# Mutating a nanobody against a RidA family protein

The target is a RidA family protein from the Terrabacteria group.

Target sequence: MKECIGQKPRVPYSAAVKAGGFIFVSGQLPTDANGAVQGGIREQTALCLDKVKAILEEAGSSMDKVVKTTVYITDKADFAAMNEVYVQYFPENRPSRACVVAGLVIDAKIEIEAVALQ

Starting nanobody, numbered sequentially along its chain: QVQLQESGGGLVQPGGSLRLSCTASESILRFTIMGWYRQISGKERELVARIFIRVNLPDYSDSVKGRFTITRDNTKNTVYLQMNSLKRGDTAVYYCNAEKLPSADLYAIWGQGTQVTVSS

Predicted complex (target, then binder):
């Protein structure tokens, strides 16, 4: 059974999808409530992960149930600073992770997607 | 309903200082971001300074970096904006802002604004 969370008419995707005992969280971009991207890699990482956390909580799950993250950064020089923030969200029993350098569809330094248990 | 109350605005000469305060009606630890925007007459509202609450990281616009400092006092549910070396171009209505994630979307909360006027 597939359950979509956070569907909006202006975007062609759900914030998350529940299926098969898992929750698949769409890639979160570090846009604030005004749609702006501001700050450096540390601020942008924090905002992406706060959004993942909020989506999981809406879905009845939590950050400690995350089993997989994928982190896209635009500059490999940001890796260490990103990790300094990231570890604060996953202090124990950390999920598996891919972290890669890629271009993003907006002018941001980072995008993060996650998979969690229900 | 979450409410934000600003204070500390006023009239100051160029080169002077002011400190703005913004007190929330609930614990600021429940917010994702808290900070200050300003609206210069005839312009759109712009970011001045903000703090990412969970990681305690301040973020400043280029126009105020080095002159303004954002701080917080969690026990008083208050953030402060210390504005030093004020310029005529800093004249604006300053709005406290908080962002909260009660669901999948950020929810913005705004104060009513406080006037800062820099004139000789």

All structures and binding outcomes here are a computer model's predictions, not measurements.

## S103G and A108G

What happens when two small CDR3 residues become glycine? Computed binding goes down, and the starting design remains the parent sequence, the one on which the next mutations are made. Binder S103 only grazes target A54 and E58, as binder A108 does target A33. The variant has no reliable placement. Glycine may loosen the loop, but these faint contacts do not explain the loss.

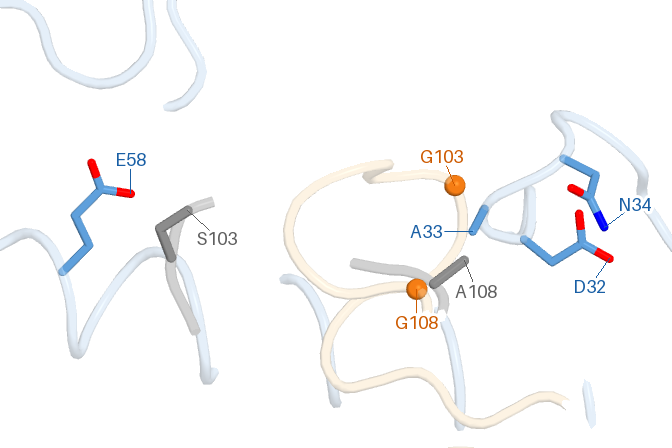
S103G and A108G, laid onto the parent's pose near target D32, A33, N34 and E58, with old side chains gray, new ones orange and target residues blue. Each close-up shows one of several predicted models, with close polar atoms joined by dashes; only those that persist from model to model count as bonds in the text.

## R50I

Can isoleucine stand in for an arginine in CDR2? The mutation is predicted to be deleterious and is dropped. Binder R50 forms a salt bridge with target D32, lies against target Q38 and hydrogen-bonds to its backbone. The model cannot place the variant with confidence, but isoleucine can supply neither polar interaction, which probably accounts for the loss.

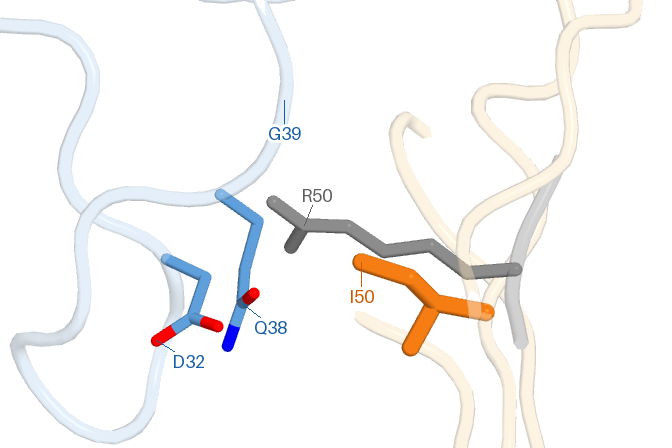
R50I beside target D32, Q38 and G39.

## V55I

What does one extra carbon do at this CDR2 position? Predicted binding is improved, and V55I enters the parent sequence. Valine rests on target A46 and Y89, while isoleucine keeps both and reaches V85 and Q88. Binder L57 also gains contact with target E43. The larger side chain seems to fill this partly nonpolar patch more fully.

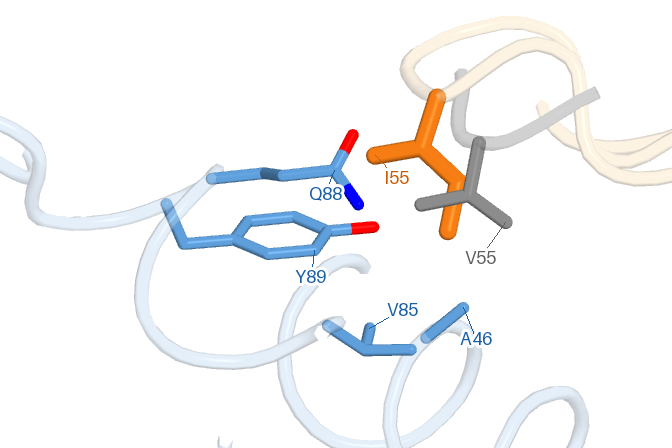
V55I among target A46, V85, Q88 and Y89.

## L106F

How does an aromatic ring fare in place of this CDR3 leucine? The calculation disfavors it, so leucine stays. Binder L106 sits against target D32 and A33, whereas the variant's position is uncertain. The rigid ring may be hard to accommodate in this particular parent sequence.

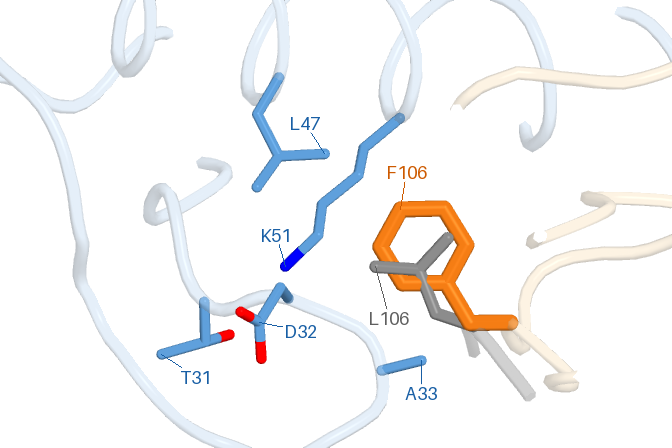
L106F near target D32, A33, L47 and K51.

## R54S

What follows from shrinking a CDR2 arginine to serine? Computed binding goes up, and R54S is carried forward with V55I. Binder R54 touches target Y89 and K53, bringing two positive charges close together. Serine instead hydrogen-bonds to target D50 and Y89, so the gain plausibly combines new bonds with relief from repulsion.

Elsewhere, binder Y37 gains a hydrogen bond to target Q38 and binder L106 meets target L47, while binder I55 loses target A46 and V85.

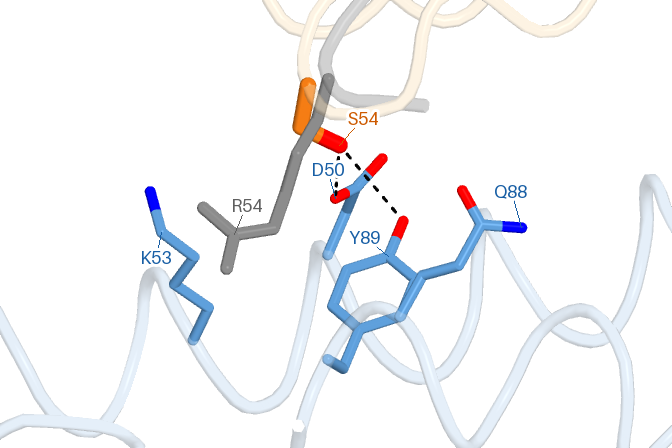
R54S with target D50, K53, Q88 and Y89.

## D105T

Does it matter if this CDR3 aspartate becomes an uncharged threonine? The step is predicted to be neutral, and the parent sequence keeps D105. A salt bridge to target K8 gives way to a hydrogen bond with the same lysine, suggesting that a polar partner is enough here.

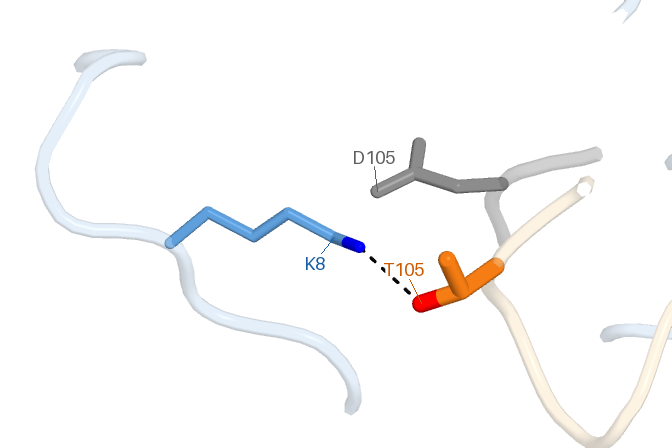
D105T next to target K8.

## I55N, A104S and L106F

What if asparagine enters CDR2 while serine and phenylalanine enter CDR3? Predicted binding is sharply reduced, and none is kept. In the parent, binder I55 contacts target Q88 and Y89, binder A104 contacts target I55, and binder L106 contacts target D32, A33, L47 and K51. No dependable complex emerges. Making two nonpolar contacts polar may be costly, but the three effects cannot be separated.

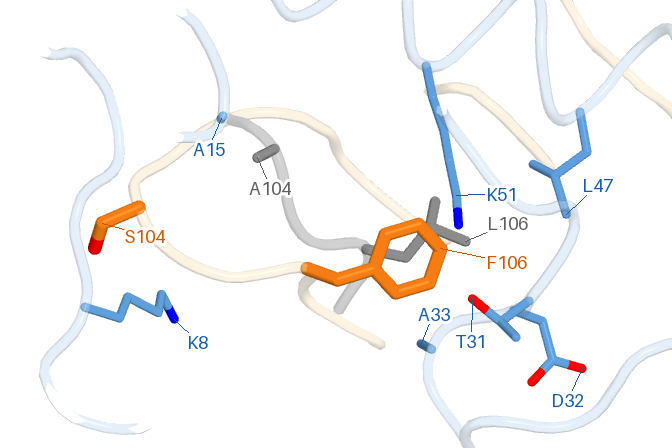
L106F and A104S near target K8, A15, D32, A33, L47 and K51.

## D59E and L101Y

How do a longer acid in CDR2 and a tyrosine in CDR3 affect the design? By the model it is much less likely to bind, and both are discarded. Binder D59 already lies against the like-charged target E43, and binder L101 rests on target D50, K51 and A54. Added repulsion or crowding could be responsible, though there is no trustworthy structure to check.

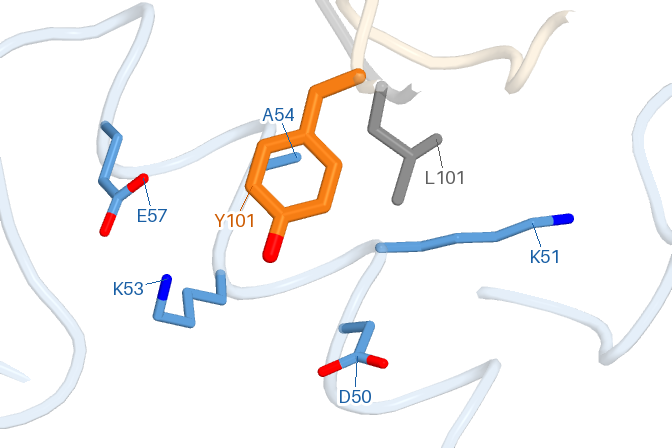
L101Y beside target D50, K51, K53, A54 and E57.

## T32H, E99H and D105E

What comes of placing histidines in CDR1 and CDR3 and lengthening a CDR3 acid? Computed binding falls steeply, leaving the parent sequence as it is. Binder T32 touches target D50, binder E99 hydrogen-bonds to the backbone of target A33, and binder D105 pairs with target K8. The variant cannot be positioned reliably. Any relief from removing E99's charge near target D32 appears to be outweighed.

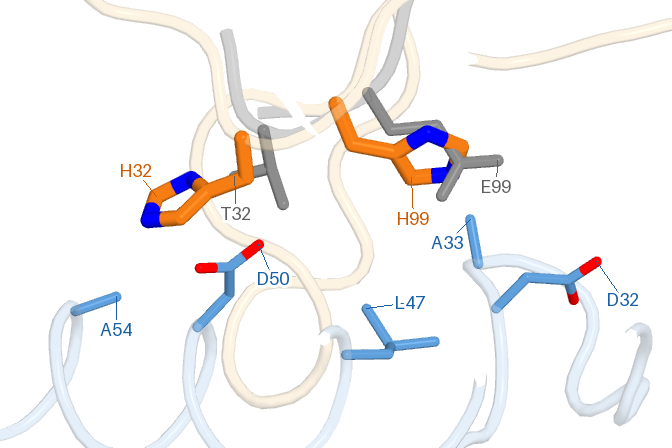
T32H and E99H near target D32, A33, L47, D50 and A54.

## L57Q, S103K and Y107I

How does glutamine in CDR2 combine with lysine and isoleucine in CDR3? The set is disfavored by the calculation and left behind. Binder L57 touches target R42 and E43, but glutamine keeps only E43. Binder K103 settles against target E58, and position 107 still only skims target A33.

Binder R50 regains its salt bridge and binder I55 trades target Q88 for A46, while binder F52 loses A46 and binder Y37 loses its hydrogen bond. Poorer CDR2 packing is one possible cause.

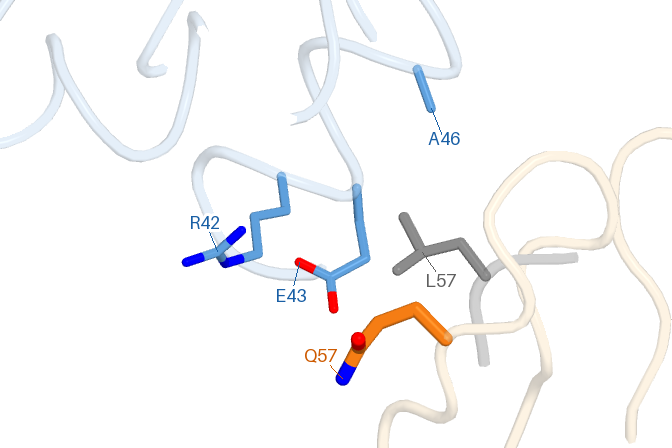
L57Q beside target R42, E43 and A46.

## F52V, I55E and D105Q

What happens when CDR2 takes valine and glutamate, and CDR3 takes glutamine? The step is predicted to be strongly deleterious and is not adopted. Binder F52 spans target E43, A46 and L47, binder I55 meets target Q88 and Y89, and binder D105 pairs with target K8. The model finds no convincing arrangement. Losing a broad ring and adding an acid near an acidic helix are both plausible causes.

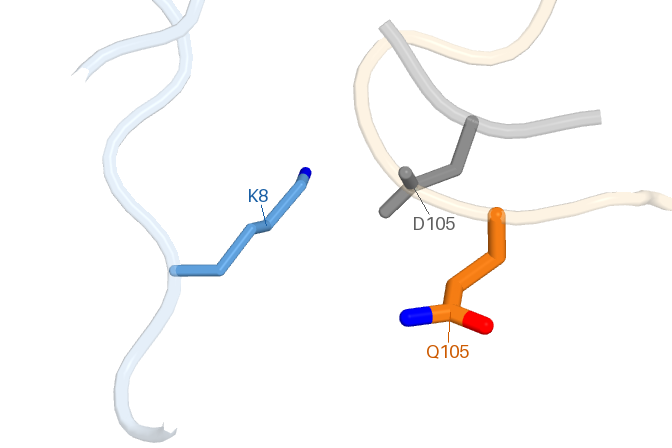
D105Q, laid onto the parent's pose near target K8.

## I55V

With serine now at binder position 54, what does returning its neighbor to valine do? Predicted binding is reduced, so isoleucine stays. Both side chains touch target Q88 and Y89. Binder Y37 loses its bond to target Q38, while binder I33 gains target L47 and binder R50 pairs with target D32. These mixed changes offer no clear explanation, but the outcome agrees with the earlier V55I step.

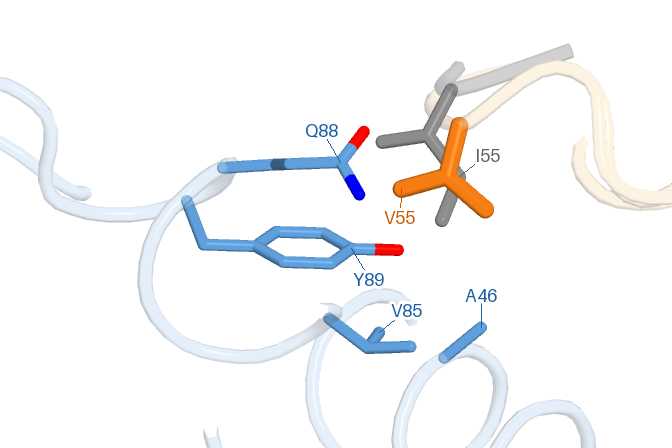
I55V among target A46, V85, Q88 and Y89.

## S103G and L106F

How do these two CDR3 mutations behave as a pair? They are predicted to be beneficial, and both join the parent sequence. Binder G103 remains at the fringe, brushing target I55 as well as A54 and E58. Binder F106 keeps leucine's contacts with target A33 and K51 but not D32 and L47, and the backbone of binder A104 gains a hydrogen bond to target E58.

Glycine may let the loop adjust around a ring that is disfavored alone. However, R54S has also arrived since that step, so the reason is uncertain.

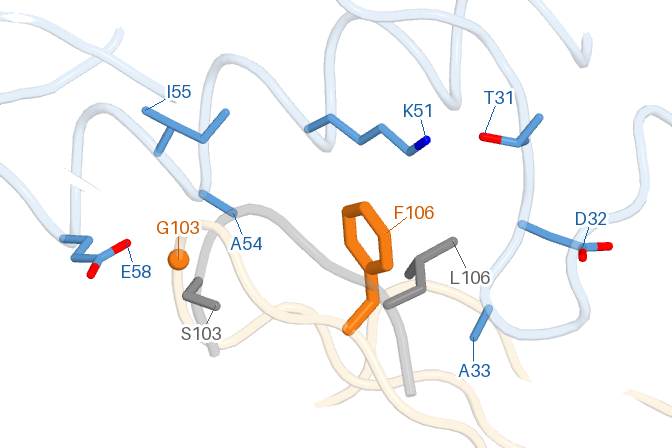
L106F and S103G near target A33, K51, A54, I55 and E58.

## I55N and A108P

What is the effect of asparagine in CDR2 with proline in CDR3? Computed binding drops a long way, and neither is retained. Binder I55 lies on target Q88 and Y89, while binder A108 hardly reaches target A33 and N34. The variant's placement is unresolved. Asparagine may weaken the packing, or proline may distort the loop.

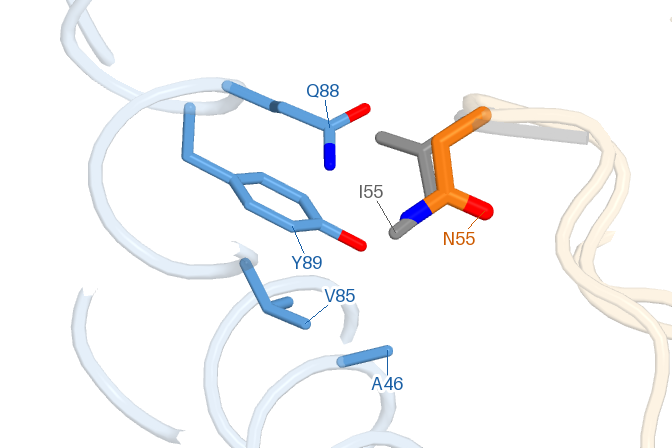
I55N, laid onto the parent's pose near target A46, V85, Q88 and Y89.

## D59M, L101W and A108Y

What do three larger side chains across CDR2 and CDR3 do? The calculation strongly disfavors them, and the parent sequence stands. Binder M59 adds target Q38 and G39 to the E43 contact, and binder Y108 presses on target A33 and N34, hydrogen-bonding to the latter. Binder W101 keeps target K51 but loses A54.

Meanwhile, binder Y37 and R50 lose their hydrogen bonds to target Q38, and binder E99 loses its bond to target A33. The added bulk seems to displace polar contacts worth more than the new packing.

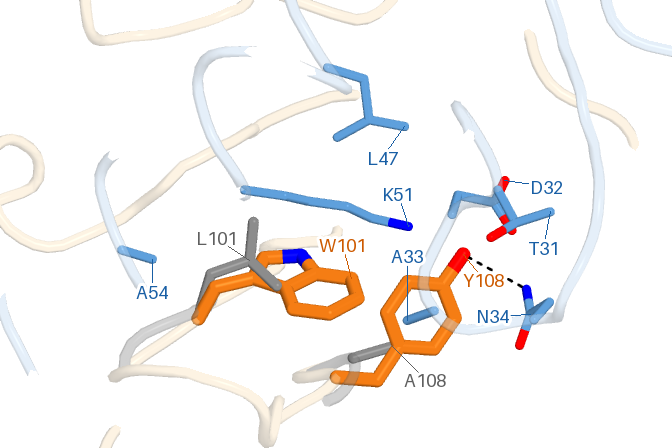
L101W and A108Y near target A33, N34, K51 and A54.

## F52H, L57D and A108K

How does the design respond to histidine and aspartate in CDR2, plus lysine in CDR3? It is far less likely to bind, by the model, and all three are dropped. Binder F52 and L57 together cover target R42, E43, A46 and L47, while binder A108 is peripheral. No clear binding mode appears. The mutations may spoil that nonpolar cover and put an acid beside target E43.

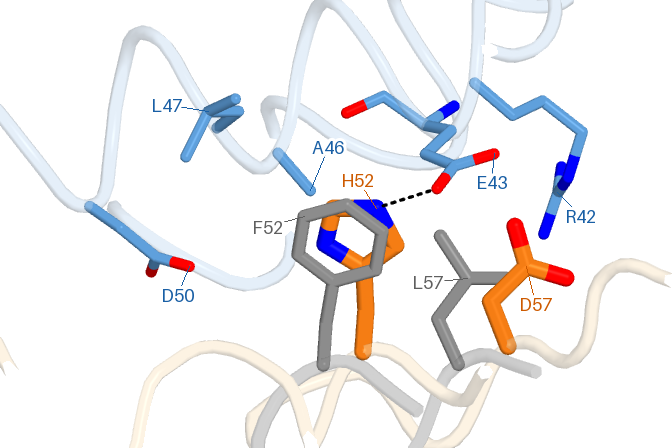
F52H and L57D with target R42, E43, A46, L47 and D50.

## A108G

What does removing a single methyl group from CDR3 do? Predicted binding is greatly reduced, so this variant is set aside. Binder A108 makes only glancing contact with target A33 and N34, and the glycine variant has no secure placement. Those contacts cannot explain so large a loss, which may reflect the loop's shape in this sequence.

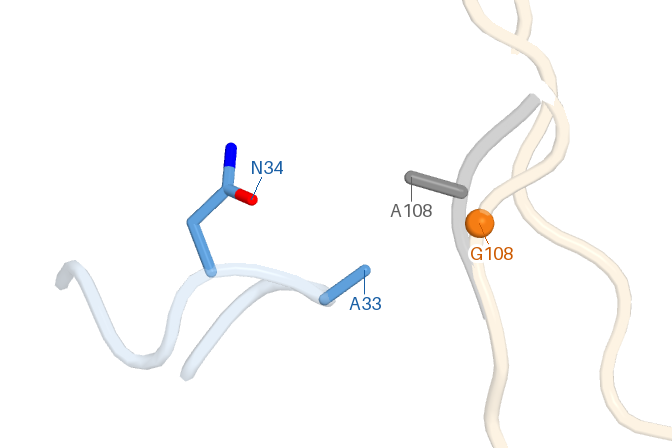
A108G beside target A33 and N34.

## I55V, P102V and A108G

What if the same glycine comes with valines in CDR2 and CDR3? The combination is favored by the calculation, and all three mutations are kept. Binder V55 retains target Q88 and Y89, position 102 has no lasting target contact before or after, and binder G108 just brushes target A33.

The contacts do not explain the gain, and I55V and A108G are each disfavored alone. Replacing proline may change which loop shapes are available, but no step isolates P102V.

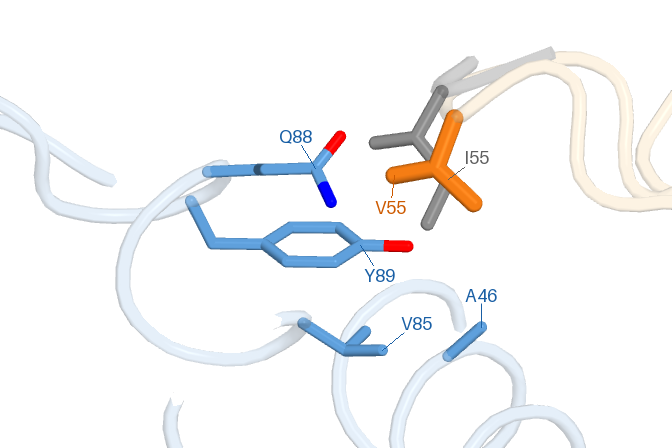
I55V with target A46, V85, Q88 and Y89.

## The resulting design

The best design overall carries R54S, P102V, S103G, L106F and A108G, with position 55 back at its original valine. Its predicted binding is far better than that of the starting nanobody, and its interface is modelled with confidence.

Final sequence: QVQLQESGGGLVQPGGSLRLSCTASESILRFTIMGWYRQISGKERELVARIFISVNLPDYSDSVKGRFTITRDNTKNTVYLQMNSLKRGDTAVYYCNAEKLVGADFYGIWGQGTQVTVSS

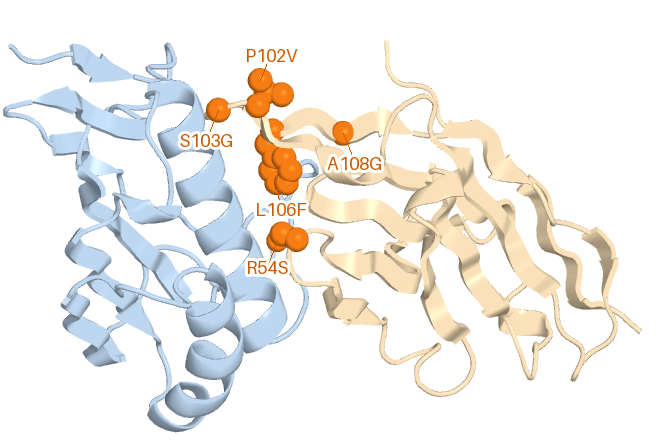
The whole final complex, with the target pale blue, the binder pale orange and side chains that differ from the start as orange spheres.

## What this target wants from a binder

The predictions favor nonpolar side chains along the target helix that runs through R42 to A54. Binder I33, F52, L57, L101 and F106 cover it, helped by T32. Binder position 55 suits a branched nonpolar residue against target Q88 and Y89: isoleucine is preferred in direct comparisons, although valine serves in the final combination.

Around this packing, the model favors well-placed polar groups. Binder R50 engages target D32 and the Q38 backbone, and a small S54 bonds to target D50 and Y89 without putting a positive charge beside K53. Binder E99 bonds to the target A33 backbone, the binder A104 backbone bonds to target K8 and E58, and either aspartate or threonine at 105 can partner K8. In the framework, binder Y37 and L47 meet target N34 and Q38, respectively.

The calculations argue against replacing binder R50 with isoleucine, against combinations that make positions 52, 55 or 57 polar, and against combinations that put a large aromatic at 101. Mutations at binder positions 103, 106 and 108 are favored only in certain company, so CDR3 is best judged as a whole loop.